Q: What chemical problem does this site on the Acinetobacter DUF4376 domain-containing protein pose for a nanobody?

A: The site is mostly helical and mixes charged, polar and hydrophobic side chains. A binder has to cover the greasy parts while replacing the hydrogen bonds that the polar ones would make with water.

Q: The target sequence is MDNVFYFANVDKQALDIRQSDADLGDGYQLISSDEHDKLYTAINNQCVFFKDLTISTPRPSAYSKLENGVWVDSRTDIQKREDYLATLSPLTQRQFKLALLQNNLLDKTEAAINAISDSTKKSQINIEYNYAGSFERQSDSVLYMVNLLQLTDDQVDQMWQQAMKL

The starting nanobody is DVQLQASGGGSVQAGGSLRLSCVASQNILNMFSMGWYRQVPGSQRERVALILDDRKVYAGSVEGRFTISRDNAKNSIYLQMNNLKPEDSAVYYCRAIYFGIYWGQGTQVTVSS

Predicted structure:
Amino acid sequence: MDNVFYFANVDKQALDIRQSDADLGDGYQLISSDEHDKLYTAINNQCVFFKDLTISTPRPSAYSKLENGVWVDSRTDIQKREDYLATLSPLTQRQFKLALLQNNLLDKTEAAINAISDSTKKSQINIEYNYAGSFERQSDSVLYMVNLLQLTDDQVDQMWQQAMKL
Amino acid sequence: DVQLQASGGGSVQAGGSLRLSCVASQNILNMFSMGWYRQVPGSQRERVALILDDRKVYAGSVEGRFTISRDNAKNSIYLQMNNLKPEDSAVYYCRAIYFGIYWGQGTQVTVSS
């Protein structure tokens, strides 16, 4: 006679094993040892389980919540954007210039800078463009050049991700 | 050398409005950029709003509620803060870039529930 009992609590996403009572209470339901092992593995793989003991796909990120059986990102579009920008590391001078070259923007950027009518602003951006040790995605100088080129955020982000690998 | 004088901070209830002002010691048309930053104790300064030429940039947390503007004749930039939240409580700093980075003195904004 097996005196070991296995339990699952869907609300707590918890498992338990007892040698005493087959009724643990507090929202725990009795399950088999095989079900316990399956759910234990699933929890360790970032899954959740349901009342019918079926298992979700793994949680895709720390921000994910289940809605109607589907993982959805709980963040606002603004928060997603900010978190994404934080993943874009600074580029070296070499990476920045190669990104412009690979996207056929090197000559265009230099021409746009040379066309700046305000000599003080032209000088400041020329110094950043030619002598900055690194370029940050959200820096004033990068924002200025992106505006000169009339590039969208999506265009710049894609170029930046590629440039980080150079 | 650029000197910046920020003002307009104060205490308001949540949902209220404040307008911050920053006066520069020289022509703001010469500045590469100007903007507003804020800081709570124990945190880094964060950019709230930036103006450079014809472009305005906002932090996501304030977009739609805050508006940066400038008045070239008064050598000033402004931050209109509407629908203020307790999370907006911070010391607000004006910043200018003109070959280097220049900061104004902070002005405290306090938003109570």

How do they meet?

A: These structures and binding outcomes are all predictions, with no affinity measurements behind them. Numbering is sequential along each chain, so residues above 113 belong to the target.

In the binder's CDR1, Phe32 lies against the target's Gln124, Ile125, Asp140, Ser141 and Tyr144. CDR2 covers Leu143, Tyr144 and Asn147, while CDR3 meets Thr120 and Gln124. The binder's framework Arg47 and CDR3 Arg95 form salt bridges to Asp140. Each mutant is compared with the best design so far, the incumbent.

Q: What does F32L/L52R/F99H do?

A: Predicted affinity is far lower, and no reliable pose emerges. Besides shrinking Phe32, it puts a charge where CDR2's Leu52 touches Leu143 and Tyr144, and a polar ring where CDR3's Phe99 meets Thr120 and Gln124. Lost hydrophobic packing is a plausible cause.

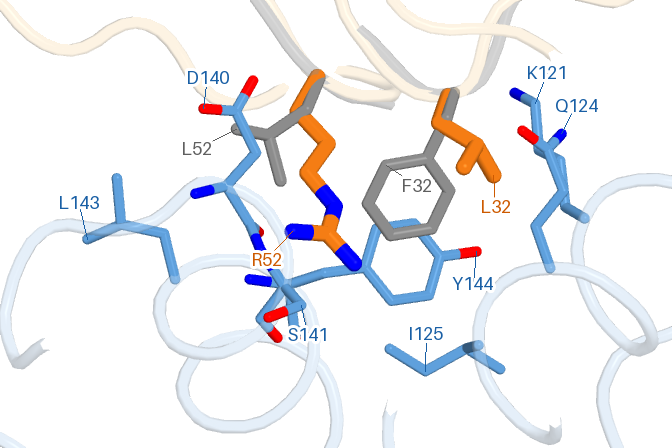
F32L and L52R overlaid on the incumbent's pose near Ile125, Leu143 and Tyr144, with old side chains gray, new ones orange and target residues blue. Here and below, any dashes link polar atoms that lie close in one sampled model; the description keeps to bonds found in a majority of the models.

Q: And F32L/L52Y/F99W, at the same positions?

A: It is inferior by the score. Leu32 keeps only Ile125 and Tyr144, while Tyr52 adds Asn147 and Trp99 adds Ser123. The larger rings reach further without an overall gain, and no single substitution can be blamed.

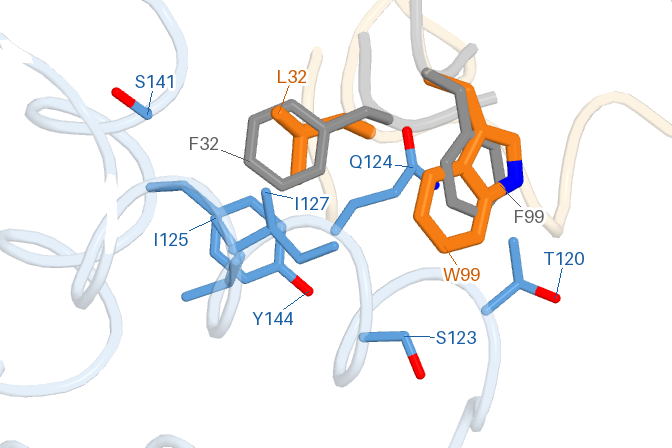
F32L and F99W beside target Ser123, Gln124, Ile125 and Tyr144.

Q: How does M31W/F32V/R55G fare?

A: It is predicted to be strongly deleterious, with no dependable pose. CDR1's Met31 only grazes Lys121, but Phe32 packs broadly, and CDR2's Arg55 touches Asn147 and pairs with Asp153. Valine and glycine probably leave much of that surface uncovered.

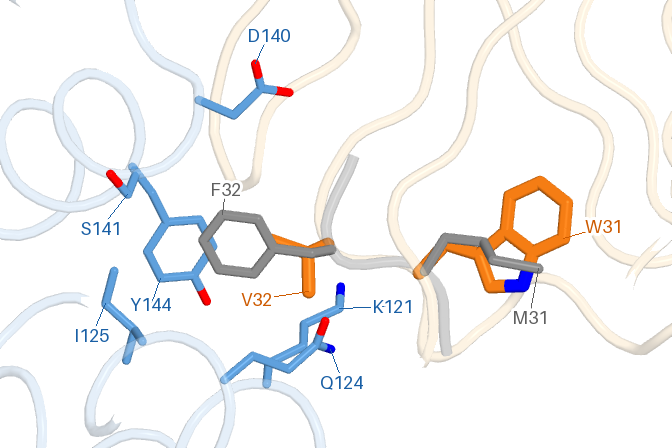
F32V and M31W overlaid on the incumbent's pose near target Lys121, Ile125 and Tyr144.

Q: What about N30L/D53S/R55L?

A: Predicted affinity is lower. In CDR2, Ser53 gives up the aspartate's salt bridge to Lys121 and hydrogen bond to Tyr144, and Leu55 keeps Asn147 but loses Asp153. CDR1 gains backbone hydrogen bonds to Gln124 and Lys121, yet Phe99 loses its hold on Thr120 and Gln124. The losses apparently outweigh the gains.

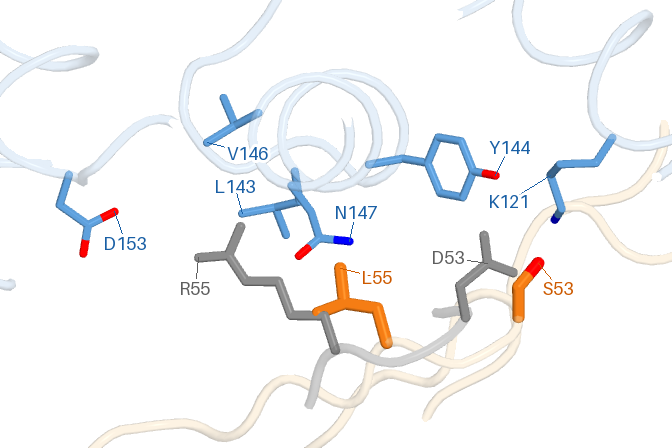
R55L and D53S with target Lys121, Tyr144, Asn147 and Asp153.

Q: What follows from M31I/F32N/F99N?

A: The set is predicted to be very harmful, leaving the pose uncertain. Met31 contributes little contact, so the likelier cause is replacing well-packed phenylalanines with small amides that favor water.

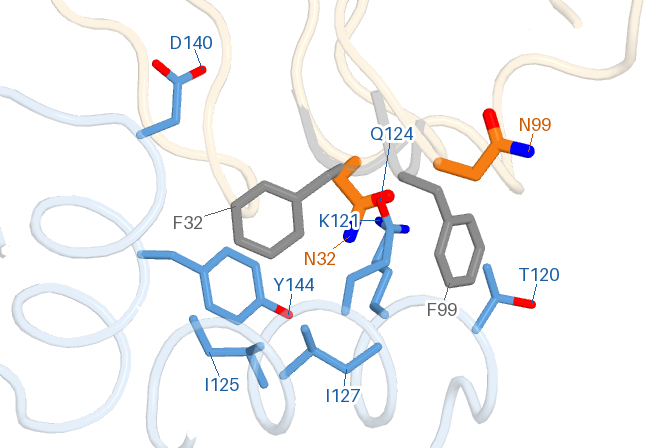
F32N and F99N overlaid on the incumbent's pose near target Thr120, Gln124, Ile125 and Tyr144.

Q: How does R55Y/Y98F compare?

A: It is superior by the score and becomes the incumbent. Tyr55 still rests on Asn147 without the Asp153 salt bridge, so that pairing appears dispensable. In CDR3, Phe98 touches Thr120 as the tyrosine does. Elsewhere, the binder's Asn30 gains a backbone hydrogen bond to Gln124 and Phe99 reaches Ser123. Either substitution could account for the gain.

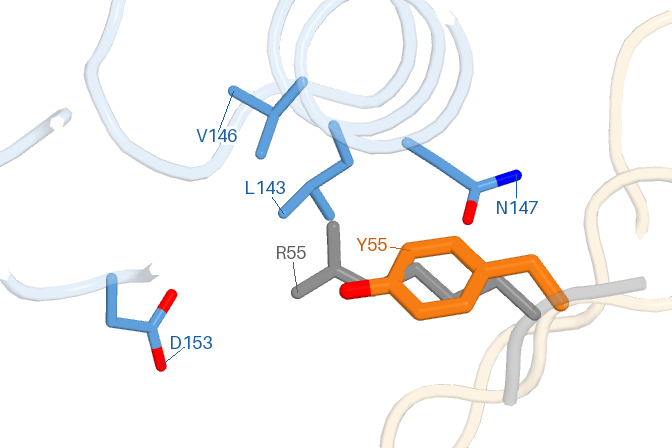
R55Y beside target Leu143, Asn147 and Asp153.

Q: What happens with N30S/L52K/R95N?

A: Predicted affinity is much lower, and the binder cannot be placed with confidence. Serine could retain Asn30's backbone bond. More suspect are the charge placed against Leu143 and Tyr144 and the removal of Arg95's salt bridge to Asp140.

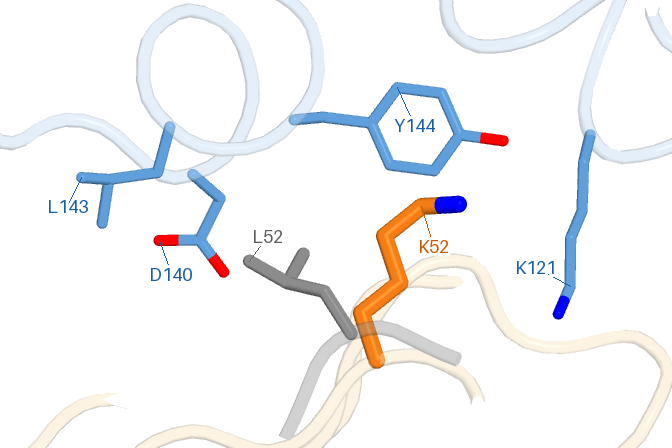
L52K overlaid on the incumbent's pose near target Asp140, Leu143 and Tyr144.

Q: And L29Y/L50K?

A: This pair is far inferior by the score. CDR1's Tyr29 gains a backbone hydrogen bond to Lys121, which the leucine only brushes. CDR2's Lys50 adds a salt bridge to the leucine's contact with Asp140. However, Arg47 loses its own bridge to Asp140, and Asn30 its bond to Gln124. The lysine may simply compete for an already paired carboxylate.

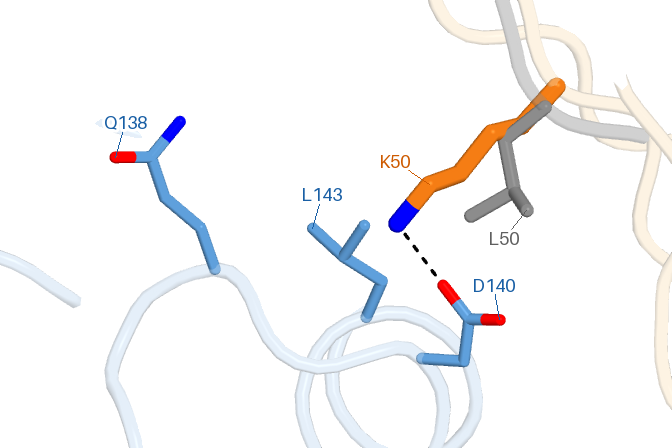
L50K with target Gln138, Asp140 and Leu143.

Q: What is the outcome for L52I/Y55V/R95W?

A: It is predicted to be highly deleterious, and no trustworthy pose results. Tryptophan cannot replace Arg95's charge at Asp140. The beta-branched isoleucine and valine may also fit poorly along Leu143, Tyr144 and Asn147.

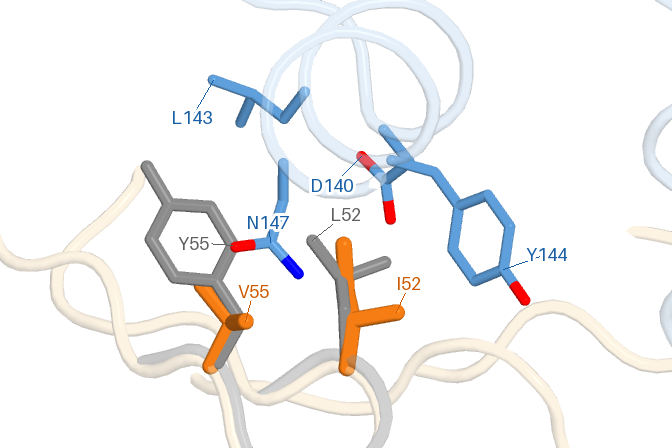
L52I and Y55V overlaid on the incumbent's pose near target Leu143, Tyr144 and Asn147.

Q: What of L29A/S33N/Y55F?

A: Predicted affinity is far lower, with the pose unresolved. Leu29 makes only marginal contact, and position 55 merely loses a hydroxyl. CDR1's Ser33 hydrogen-bonds to Asp140, where a longer asparagine might crowd, though this mutant does not isolate it.

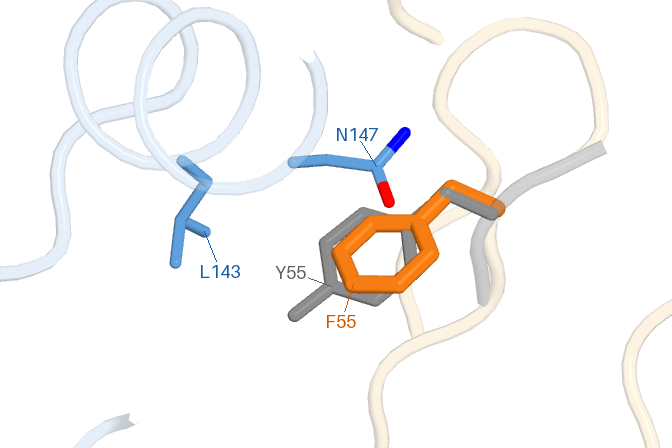
Y55F overlaid on the incumbent's pose near target Leu143 and Asn147.

Q: How about F32L/L52F/Y55F?

A: The combination is predicted to be beneficial and becomes the incumbent, retaining Phe98. Leu32 covers Ile125, Asp140 and Tyr144, less than the phenylalanine does. Phe52 adds Asp140 to Leu143 and Tyr144, while Phe55 extends from Asn147 onto Leu143 and Tyr144. The binder's Asp54 gains a hydrogen bond to Asn147, although Asp53 loses its bond to Tyr144.

The rings plausibly cover this hydrophobic patch better together. F32L and Y55F each also occur in losing mutants, so the credit goes to the set.

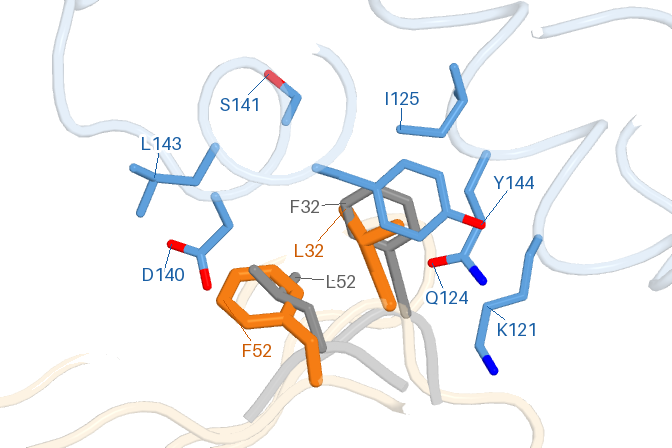
F32L and L52F with target Ile125, Asp140, Leu143 and Tyr144.

Q: What does L32K/F55Y do?

A: It is predicted to be severely harmful, yielding no credible pose. Tyr55 is tolerated in an earlier incumbent, which points toward Lys32. Despite nearby Asp140, burying a charge against Ile125 and Tyr144 is probably costly.

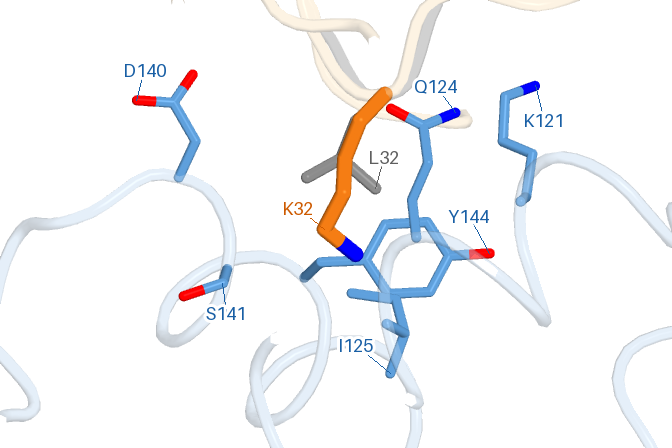
L32K overlaid on the incumbent's pose near target Ile125, Asp140 and Tyr144.

Q: And L32N/R95Y?

A: By the score it is greatly inferior, and its placement is unreliable. Asparagine offers a polar amide where leucine packs against Ile125 and Tyr144, and tyrosine removes Arg95's salt bridge to Asp140. Either could be responsible.

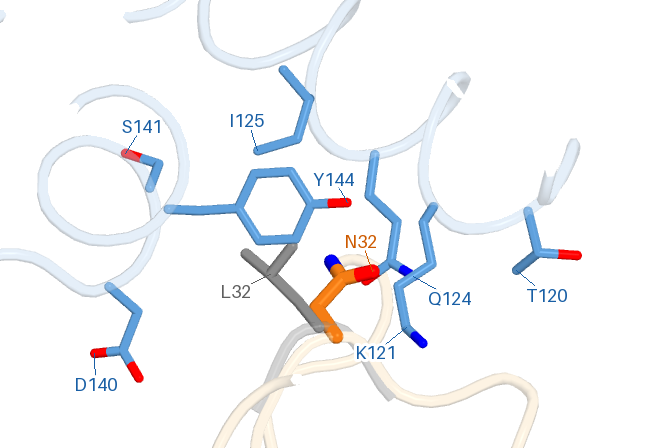
L32N overlaid on the incumbent's pose near target Ile125, Asp140 and Tyr144.

Q: Where does N30T/F52R/F55Q stand?

A: Its predicted affinity is much lower, without a convincing pose. Threonine may disturb Asn30's contacts with Thr120 and Gln124. The larger chemical change is that the rings over Leu143 and Tyr144 give way to charged and polar side chains, which likely suit that patch poorly.

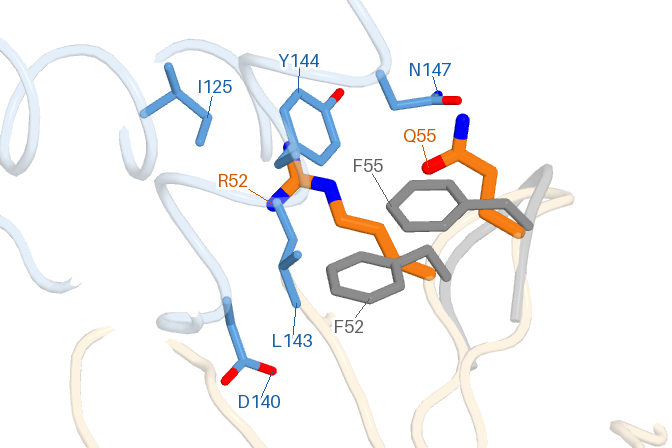
F52R and F55Q overlaid on the incumbent's pose near target Leu143, Tyr144 and Asn147.

Q: What comes of N30P/F52L/F98A?

A: It is predicted to be strongly deleterious. Pro30 keeps Thr120 but loses the backbone bond to Gln124, while Ala98, replacing a ring now barely in contact, gains one. Leu52 and Phe55 both lose contact with Leu143, and the binder's Leu29 and Asp54 lose hydrogen bonds to Lys121 and Asn147. Proline may reshape CDR1 while the smaller leucine loosens CDR2.

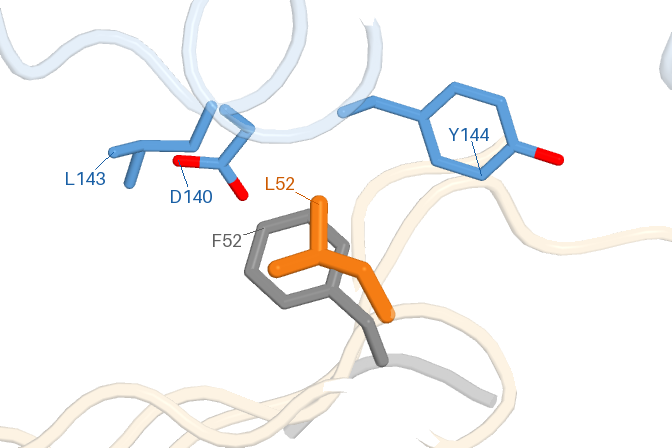
F52L beside target Asp140, Leu143 and Tyr144.

Q: How does L32Q/F98M/F99Q do?

A: It is far inferior by the score, and no pose can be trusted. Phe98 has little contact to lose, but Phe99 spans Thr120, Ser123, Gln124 and Ile127. Glutamines there and in place of Leu32 probably sacrifice hydrophobic packing.

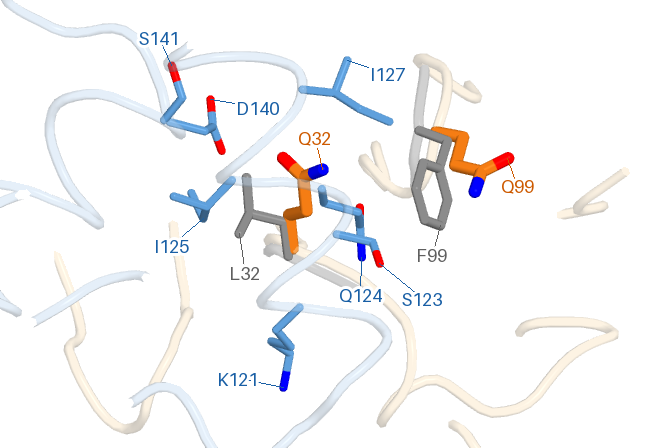
L32Q and F99Q overlaid on the incumbent's pose near target Gln124, Ile125, Ile127 and Asp140.

Q: Which design is best overall?

A: The one carrying F32L/L52F/R55F/Y98F relative to the start. It is far superior to the start by the score, and its interface is confidently predicted.

Its sequence is DVQLQASGGGSVQAGGSLRLSCVASQNILNMLSMGWYRQVPGSQRERVALIFDDFKVYAGSVEGRFTISRDNAKNSIYLQMNNLKPEDSAVYYCRAIFFGIYWGQGTQVTVSS

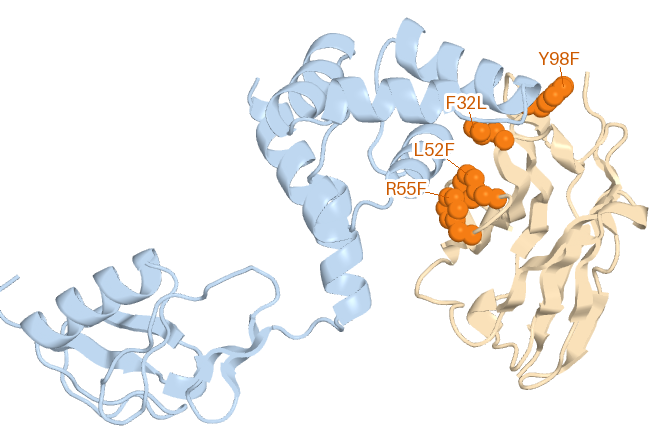
The whole final complex, with the target pale blue, the binder pale orange and side chains that differ from the start as orange spheres.

Q: What does this target want from a binder?

A: The predictions favor hydrophobic packing around a polar anchor, though every mutant combines substitutions, so individual preferences are inferences. On the binder, they favor leucine at 32 against Ile125 and Tyr144, together with phenylalanines at 52 and 55 over Leu143 and Tyr144. Phe99 covers the stretch from Thr120 to Ile127.

The anchor is the target's Asp140, held by the binder's Arg47, Arg95 and Ser33. Binder aspartates at 53 and 54 engage Lys121 and Asn147, and the CDR1 backbone bonds to Lys121 and Gln124. The salt bridge to Asp153 appears expendable.

The predictions argue against charged or amide side chains at 32 and 52, small or polar replacements for Phe99, removing Arg95, and crowding Asp140 with another positive charge.